# Reading a nanobody interface with an SH3b domain-containing protein

The starting design is a 126-residue nanobody with no reliably predicted position on its target, an SH3b domain-containing protein from Streptomycetaceae (possibly just one domain of it). All structures and binding changes here come from a model's assessment of each variant, not from measurement.

Target: MTDSITTRDTRDDGTQDTTATEAAVLALAAVSYPVVAQVNVRSGPGTSYAKVGTLAAGSMVTIGCQTPGQTVVGPLGTSNVWDRIGSGRYVSDTYVRTGSDGYVAPRC

Starting nanobody: QVQLVESGGGLVQAGDSLRLSCAASGRTSSIVVTAWFRQAPGKEREFVAAIRWIGGRTYYADSVRGRFTISKDNAKNTVNLRMNSLKSEDTAIYYCAALVFLPEGPDGPDDEEFYWGQGTQVTVSS

Folding the sequences together gives this model.
């Protein structure tokens, strides 16, 4: 992320002042993290929720929000934190290398 | 669902310091980034500084780097902008903005929405 941002929003939706500045802030908010081992994607924050997919080791995810859920023992330790990576798509934080033991995104 | 209130603007002399504050209330746990923007008369609104709500990483426009400092007071849900060595070119309305994550937003799931304060005038006279 650059420390200097001078961007013009190319999209005009009738909120001109906010849209020009929104693009700059959205660029600052975009952060992705690698998955360190194959992991099940769940429809909610626990292994009791339906499996809706898998991610291979090395996959990159963007974490929209994080929420406590079922405790998992995984490759990066033990945690009850689950990462929401899309609509109805959650992975245990114990599979995602965020570089932090705590939260890195807003609570859900 | 997030309200932002700026304070601390005013009239100062070049070389002076000023501290702006942005108090956030409501669903503040959903804030991703809080930022300061400014708009001078006849110019487009421009980015000044930002801080990620979680982790506190900071970002600055080149024009203010080394002079302005953004910080967050977690206990008060307040983001501050300390402005040192003010110049006439810093004269503007300063706006606080917050990017908020919405799991179920008006444009569908995993939406994001900006909330803006009313702005506070900073005038730097020579």
């Amino acid at each position: 992320m650059t420390d200097s941002i001078t961007t013009r929003d190319t999209r005009d939706d009738g909120t001109q002042d906010t849209t020009a500045t929104e693009a700059a802030v959205l660029a600052l908010a975009a952060v992705s993290y690698p998955v360190v081992a194959q992991v099940n994607v769940r429809s909610g924050p626990g292994t009791s929720y339906a499996k809706v997919g898998t991610l291979a080791a090395g996959s990159m995810v963007t974490i929209g929000c994080q929420t406590p859920g079922q405790t998992v023992v995984g490759p990066l330790g033990t945690s009850n934190v689950w990462d929401r990576i899309g609509s109805g798509r959650y992975v245990s934080d114990t599979y995602v290398r965020t570089g932090s033991d705590g939260y890195v995104a807003p609570r859900c | 669902q997030v309200q932002l209130v700026e304070s601390g603007g005013g009239l100062v002399q070049a070389g002076d310091s000023l501290r702006l504050s942005c108090a956030a209330s409501g669903r503040t746990s959903s804030i991703v980034v809080t930022a300061w923007f400014r708009q001078a008369p006849g110019k487009e609104r421009e980015f000044v500084a930002a801080i990620r709500w979680i982790g506190g990483r900071t970002y600055y426009a080149d024009s203010v780097r080394g002079r302005f400092t953004i910080s967050k007071d977690n206990a008060k849900n307040t983001v501050n902008l300390r402005m040192n060595s003010l110049k006439s070119e810093d004269t503007a309305i300063y706006y606080c903005a917050a990017l908020v994550f919405l799991p179920e937003g008006p444009d569908g799931p995993d939406d994001e929405e900006f909330y803006w304060g009313q702005g506070t005038q900073v005038t730097v006279s020579s």

Numbering is sequential along each chain, rather than by an antibody scheme. Each candidate makes one swap in the current lead, the best design so far.

## CDR1 and CDR2

What happens on changing Ser30 to Ala in CDR1, where no contacts can yet be assigned? Predicted binding is essentially unchanged. The nanobody still has no settled position, and the starting design stays.

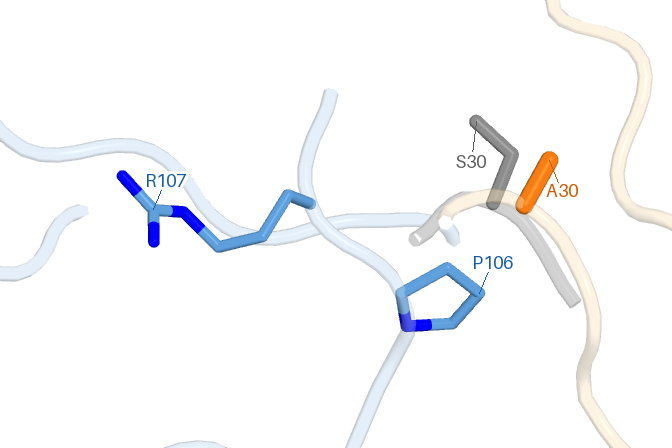
Ser30 to Ala, with the old side chain gray, the new one orange, and target Pro106 and Arg107 blue. Throughout, dashed lines are the polar contacts of just the one model drawn; the description keeps to bonds found in a majority of the models.

How does Ala35 to Glu fare, at another CDR1 site without assigned partners? It ranks worse. The placement remains uncertain, so contacts cannot explain the loss.

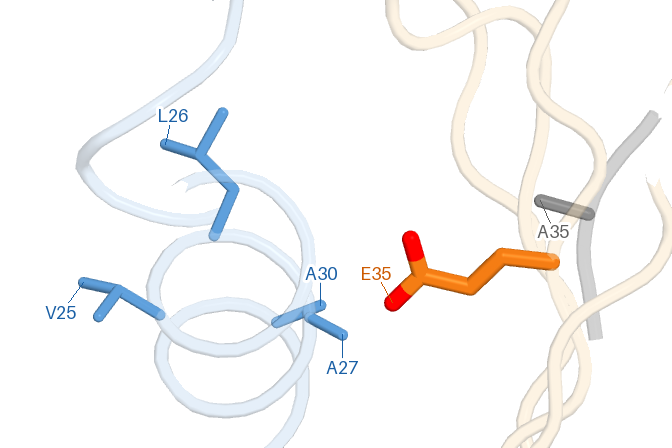
Ala35 to Glu, with target Val25, Leu26, Ala27 and Ala30.

What about Tyr59 to Asn in CDR2, whose contacts are likewise unknown? This is a predicted gain, and the candidate becomes the current lead. A credible pose emerges, with Asn59 grazing target Ala24 and Leu28. So little contact suggests that removing the bulky ring may matter more than adding the amide.

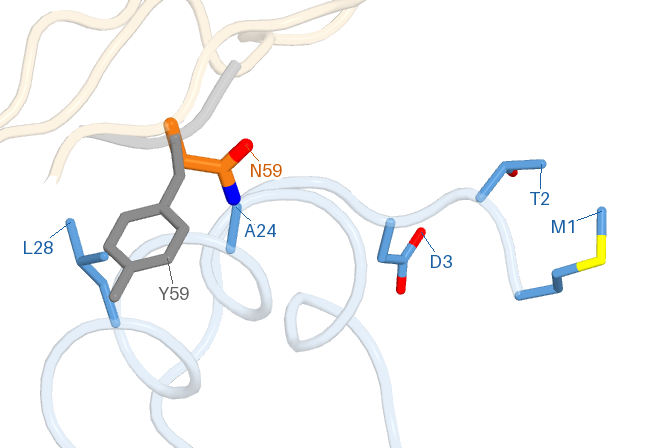
Tyr59 to Asn, with target residues including Ala24 and Leu28.

## CDR3 and the target's strands

Binder Asp111 has no consistent partner, so what follows from Asp111 to Trp? Predicted binding improves, and the swap is kept. Trp111 rests against target Thr6 and Arg8, although binder Asp110 leaves target Gly86. The broad ring probably helps by covering the strand's exposed side chains.

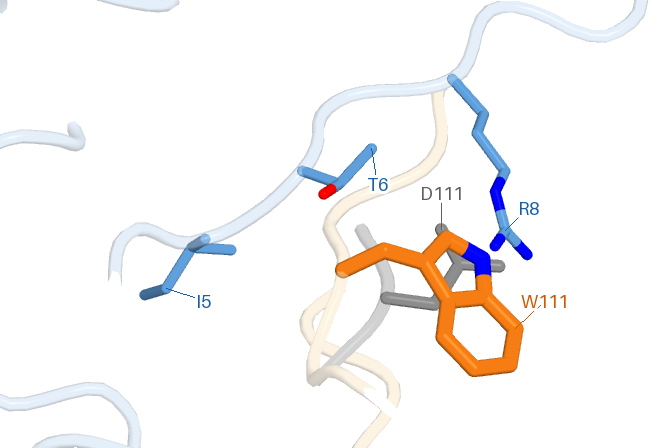
Asp111 to Trp, with target Ile5, Thr6 and Arg8.

Binder Asp110 pairs its backbone with target Thr6 and forms a salt bridge with target Arg84. What does Asp110 to Val do? It brings a large predicted loss. Valine finds no lasting contact, and the pose shifts, separating binder Phe37 from target Glu22 and binder Glu112 from target Ile5. The charge pair likely anchors the loop.

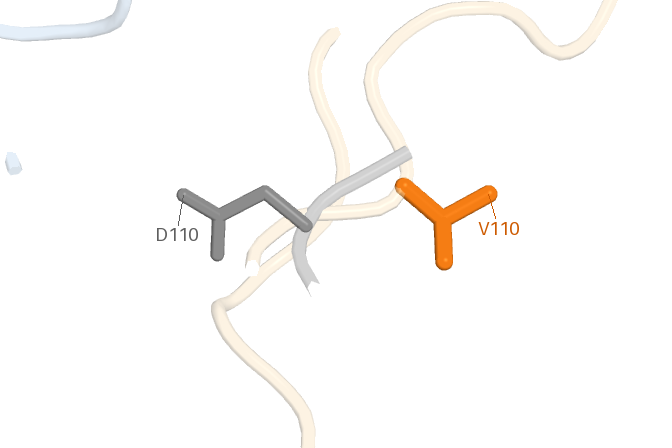
Asp110 to Val, with the old binder laid onto the new pose and no target residue near enough to draw.

How does Phe101 to Tyr rank, given that the original ring lies against target Ile5, Gly64 and Cys65? It is disfavored by the calculation. Tyrosine trades target Ile5 for target Pro106 and hydrogen-bonds to target Arg84. Accommodating the hydroxyl may cost more in nonpolar packing than the new bond repays.

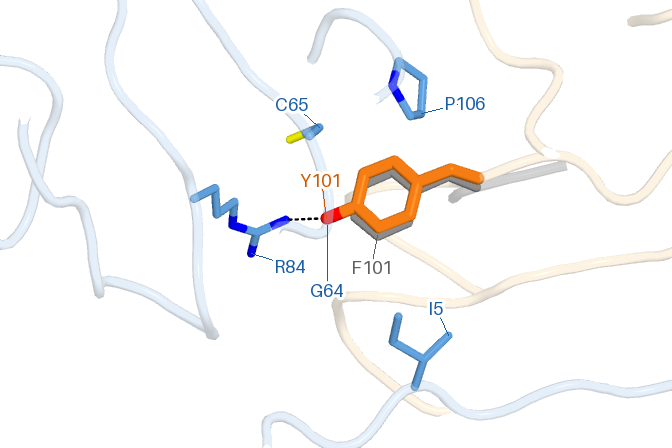
Phe101 to Tyr, with target Ile5, Gly64, Cys65, Arg84 and Pro106.

## The CDR1 edge

Binder Ser30 now brushes target Pro106. What comes of Ser30 to Gly? The candidate ranks better and becomes the current lead, retaining Asn59 and Trp111. Gly30 remains peripheral, but binder Pro103 gains contact with target Arg84. Glycine may allow a more suitable loop shape; alanine made no difference, though in an earlier background.

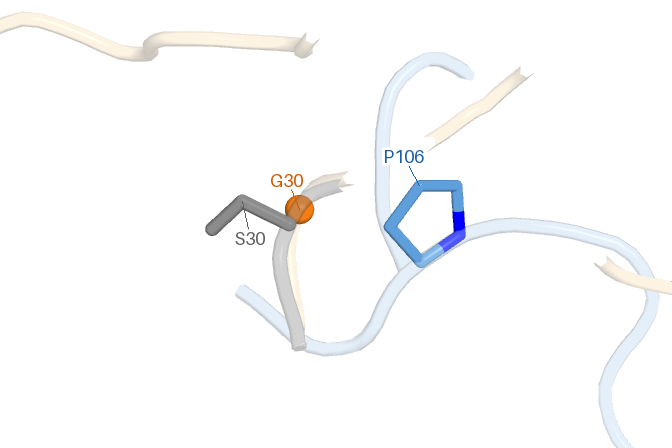
Ser30 to Gly, with target Pro106.

## Along CDR3

What if the ring contacting target Ile5, Gly64 and Cys65 is swapped by Phe101 to Thr? Predicted binding is sharply reduced. Threonine holds no steady partner, and the nanobody shifts. This small, polar side chain probably cannot fill the ring's space.

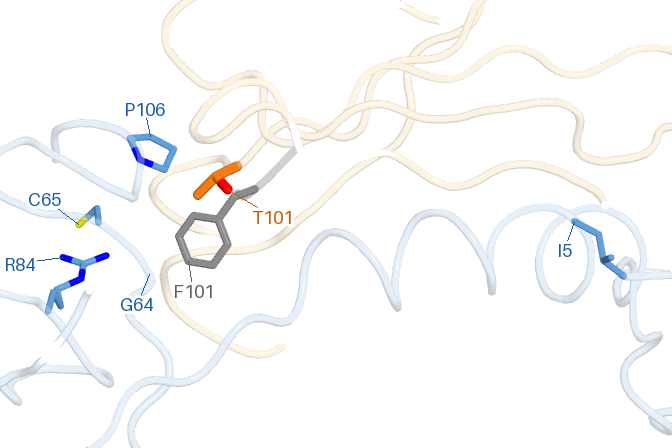
Phe101 to Thr, with target Ile5, Gly64, Cys65, Arg84 and Pro106.

Binder Glu104 lightly touches target Arg8. How does Glu104 to Phe fare? It ranks far worse. The ring only skims target Arg84, while binder Pro103 leaves that arginine and binder Pro106 loses its backbone hydrogen bond to target Gly88. The damage seems indirect, through the loop's shape.

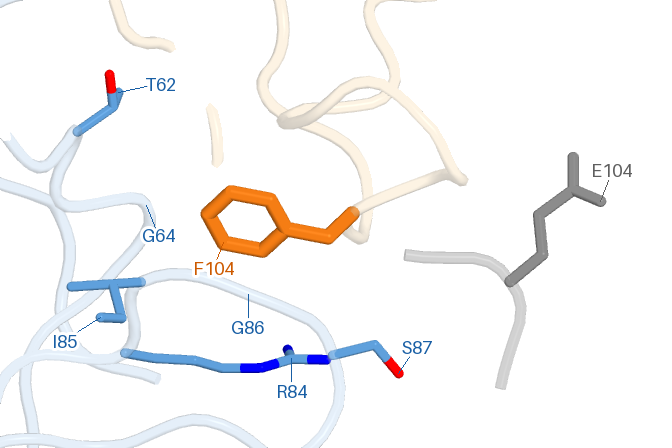
Glu104 to Phe, with the old binder laid onto the new pose and target residues including Arg84, Gly86 and Ser87.

What about Leu102 to Pro, where leucine also grazes target Arg8? The calculation strongly disfavors it. Proline scarcely reaches target Arg84, and the shifted nanobody loses packing on target Glu22 and Leu28, despite a new salt bridge from its Glu104 to target Arg84. Proline's restricted backbone may distort CDR3.

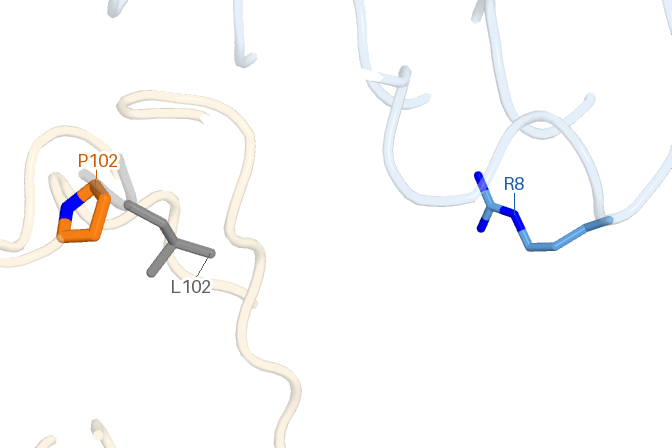
Leu102 to Pro, with target Arg8.

Binder Glu112 lies against target Ile5 and pairs its backbone with target Thr6 and Arg8. What follows from Glu112 to Lys? The predicted loss is large. Lysine gives up these contacts for a faint one with target Ala29. Reversing the charge near an arginine-bearing strand plausibly upsets even the backbone pairing.

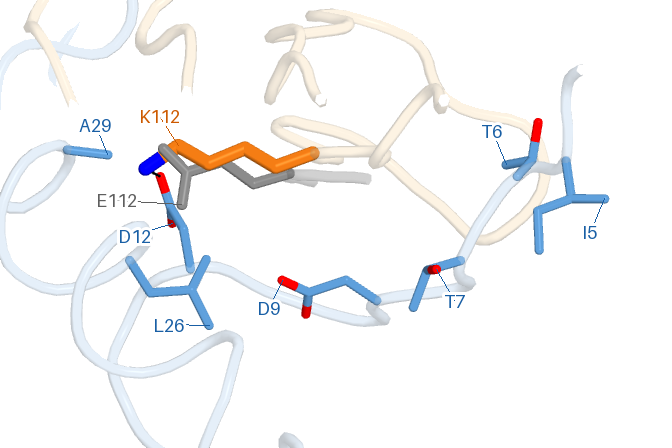
Glu112 to Lys, with target residues including Ile5, Thr6 and Ala29.

How does Phe101 to Met rank at the patch formed by target Ile5, Gly64 and Cys65? It falls far below the current lead. Methionine keeps only target Gly64, and the pose moves. Nonpolar character alone appears insufficient without a flat, rigid ring.

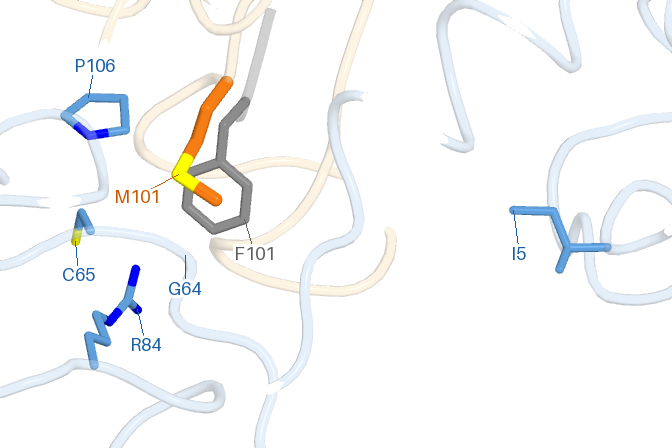
Phe101 to Met, with target Ile5, Gly64, Cys65, Arg84 and Pro106.

Binder Phe114 nestles among target Thr7, Asp9, Glu22, Val25 and Leu26, its backbone bonding to target Arg8 and Thr10. What does Phe114 to Lys do? It is expected to hurt greatly. Lysine contacts only target Glu22, forming a salt bridge that apparently cannot replace a ring spanning strand and helix.

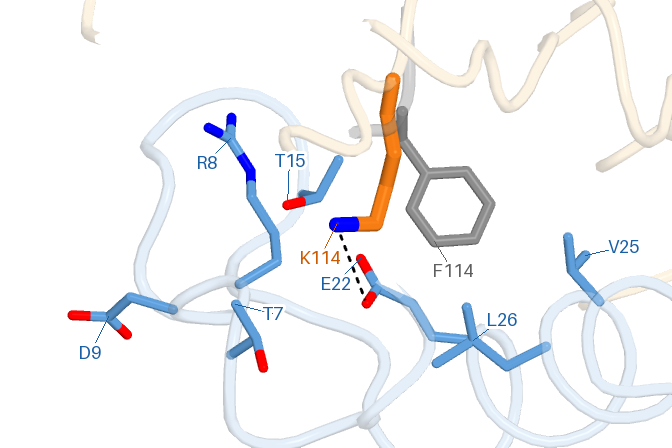
Phe114 to Lys, with target residues including Thr7, Asp9, Glu22, Val25 and Leu26.

## Contacts across the helix, strands and loops

What happens with Val33 to Asp, where CDR1 meets target Val25, Leu28 and Ala29? Predicted binding drops steeply, and the nanobody can no longer be placed reliably. Burying a charge against this nonpolar helix face is probably too costly.

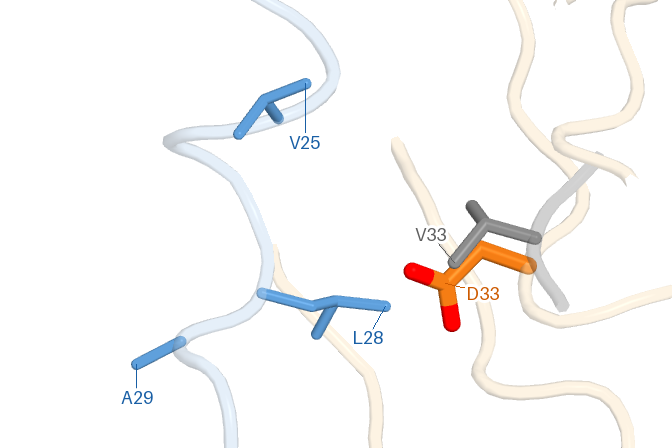
Val33 to Asp, with target Val25, Leu28 and Ala29.

Binder Trp111 covers target Thr6 and Arg8. How does Trp111 to Tyr compare? The two rank about equally, so tryptophan stays. Tyrosine keeps both partners, suggesting that either aromatic face serves.

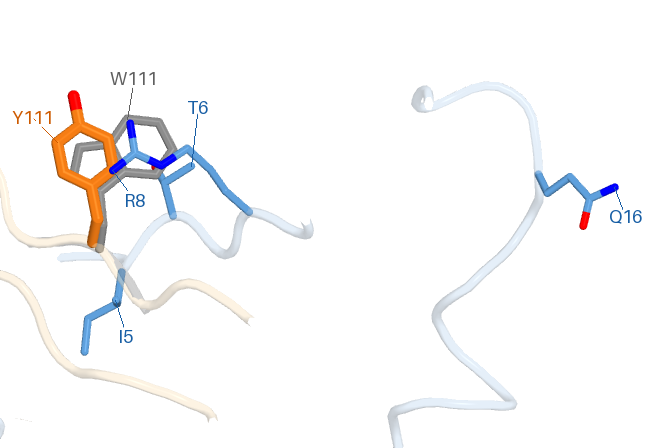
Trp111 to Tyr, with target Ile5, Thr6, Arg8 and Gln16.

What comes of Ile31 to Asp, at a CDR1 residue just grazing target Pro106? The candidate ranks far worse and has no dependable pose. That slight contact does not explain the result; isoleucine may instead support the binder's own loop.

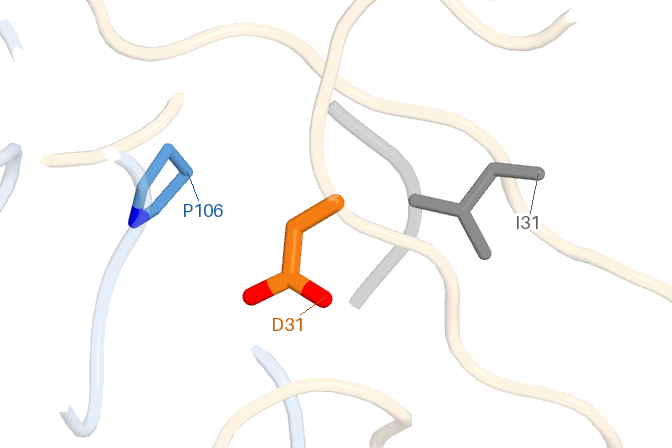
Ile31 to Asp, with target Pro106.

In CDR2, Ile54 rests on target Val104 and Ala105. What does Ile54 to Gln change? Predicted binding stays about level, and the swap is not kept. Glutamine retains both partners and adds target Pro106, so this site seems to tolerate a neutral polar group.

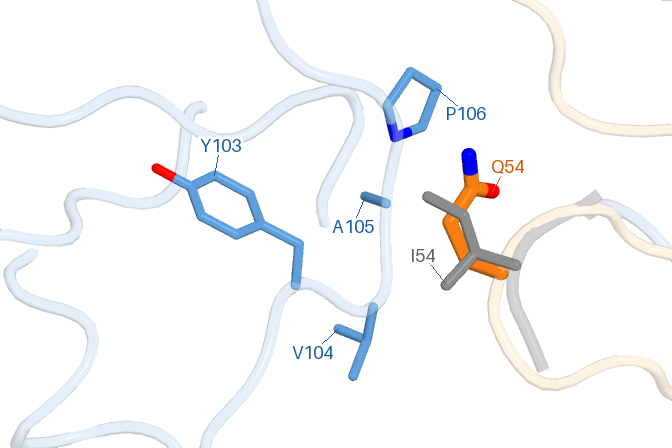
Ile54 to Gln, with target Tyr103, Val104, Ala105 and Pro106.

How does Phe114 to Asp fare, replacing the ring between the target's Thr7 strand and Val25 helix? Predicted binding is reduced. In a shifted pose, aspartate meets target Ser4 and Ile5, hydrogen-bonding to the latter's backbone, while binder Val33 and Phe37 leave target Val25. As with lysine, lost ring packing is the likely cause, though the new contacts may soften the loss.

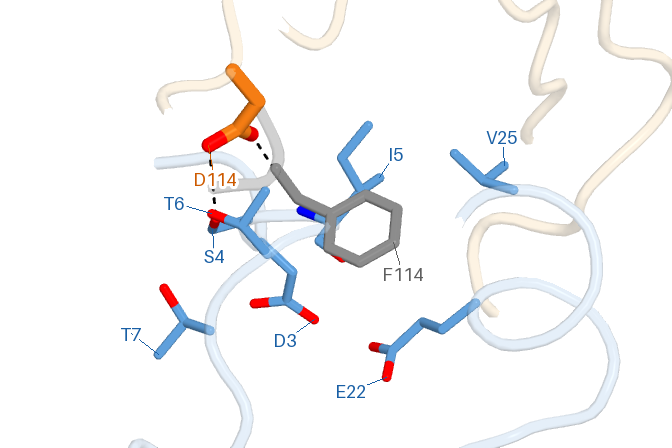
Phe114 to Asp, with target residues including Ser4, Ile5, Glu22 and Val25.

What does Phe101 to Leu do beside target Ile5, Gly64 and Cys65? It produces a large predicted loss. Leucine contacts target Pro106 instead, and binder Pro103 parts from target Arg84. A branched aliphatic side chain seems a poor match for the ring's site.

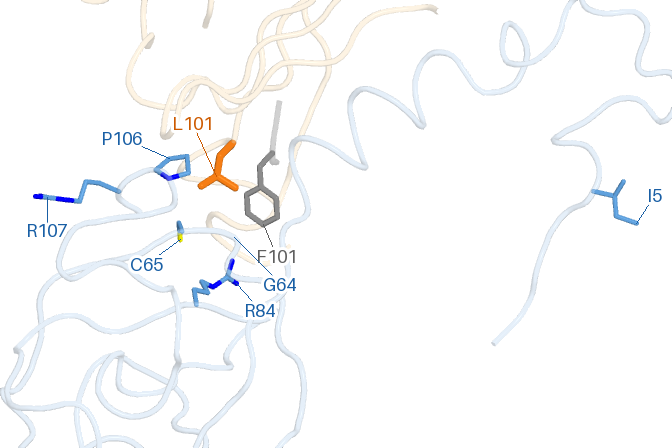
Phe101 to Leu, with target residues including Ile5, Gly64, Cys65 and Pro106.

## The whole interface

The best design combines Ser30 to Gly, Tyr59 to Asn and Asp111 to Trp. It ranks far better than the start, with a moderately confident predicted interface.

Its sequence: QVQLVESGGGLVQAGDSLRLSCAASGRTSGIVVTAWFRQAPGKEREFVAAIRWIGGRTNYADSVRGRFTISKDNAKNTVNLRMNSLKSEDTAIYYCAALVFLPEGPDGPDWEEFYWGQGTQVTVSS

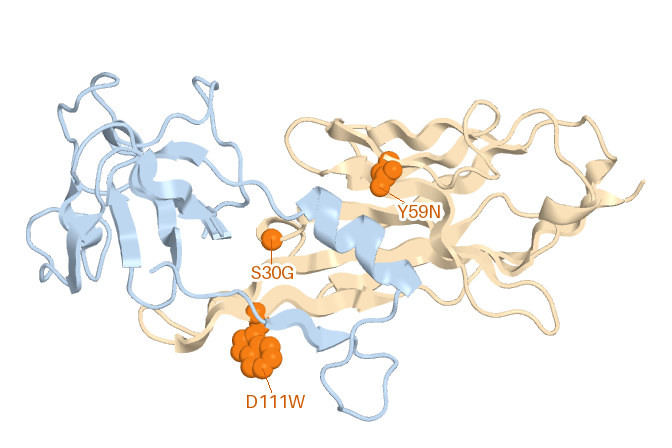
The final complex, with the target pale blue, the binder pale orange and side chains that differ from the start as orange spheres.

The predictions favor a CDR3 that pairs its backbone with target Thr6 and Arg8 through binder Asp110, Glu112 and Phe114. They prefer the acids at 110 and 112, with Asp110 bridging to target Arg84, and an aromatic ring, Trp or Tyr, at 111. Phenylalanine outranks every alternative tried at binder positions 101 and 114. Meanwhile, the backbone of binder residues 105 to 108 bonds to target Arg84, Ser87 and Gly88.

Around target Val25, the modelled helix is covered by nonpolar binder residues: Val33, Phe37, Phe47, Leu99 and Phe114. At the binder's margins, Gly30 and Asn59 are favored, and position 54 accepts Ile or Gln.

The calculation disfavors aspartate at binder positions 31 and 33, either charge at 114, lysine at 112, and swaps that appear to reshape CDR3, such as proline at 102 or phenylalanine at 104. Even a residue that hardly meets the target can matter greatly to predicted binding.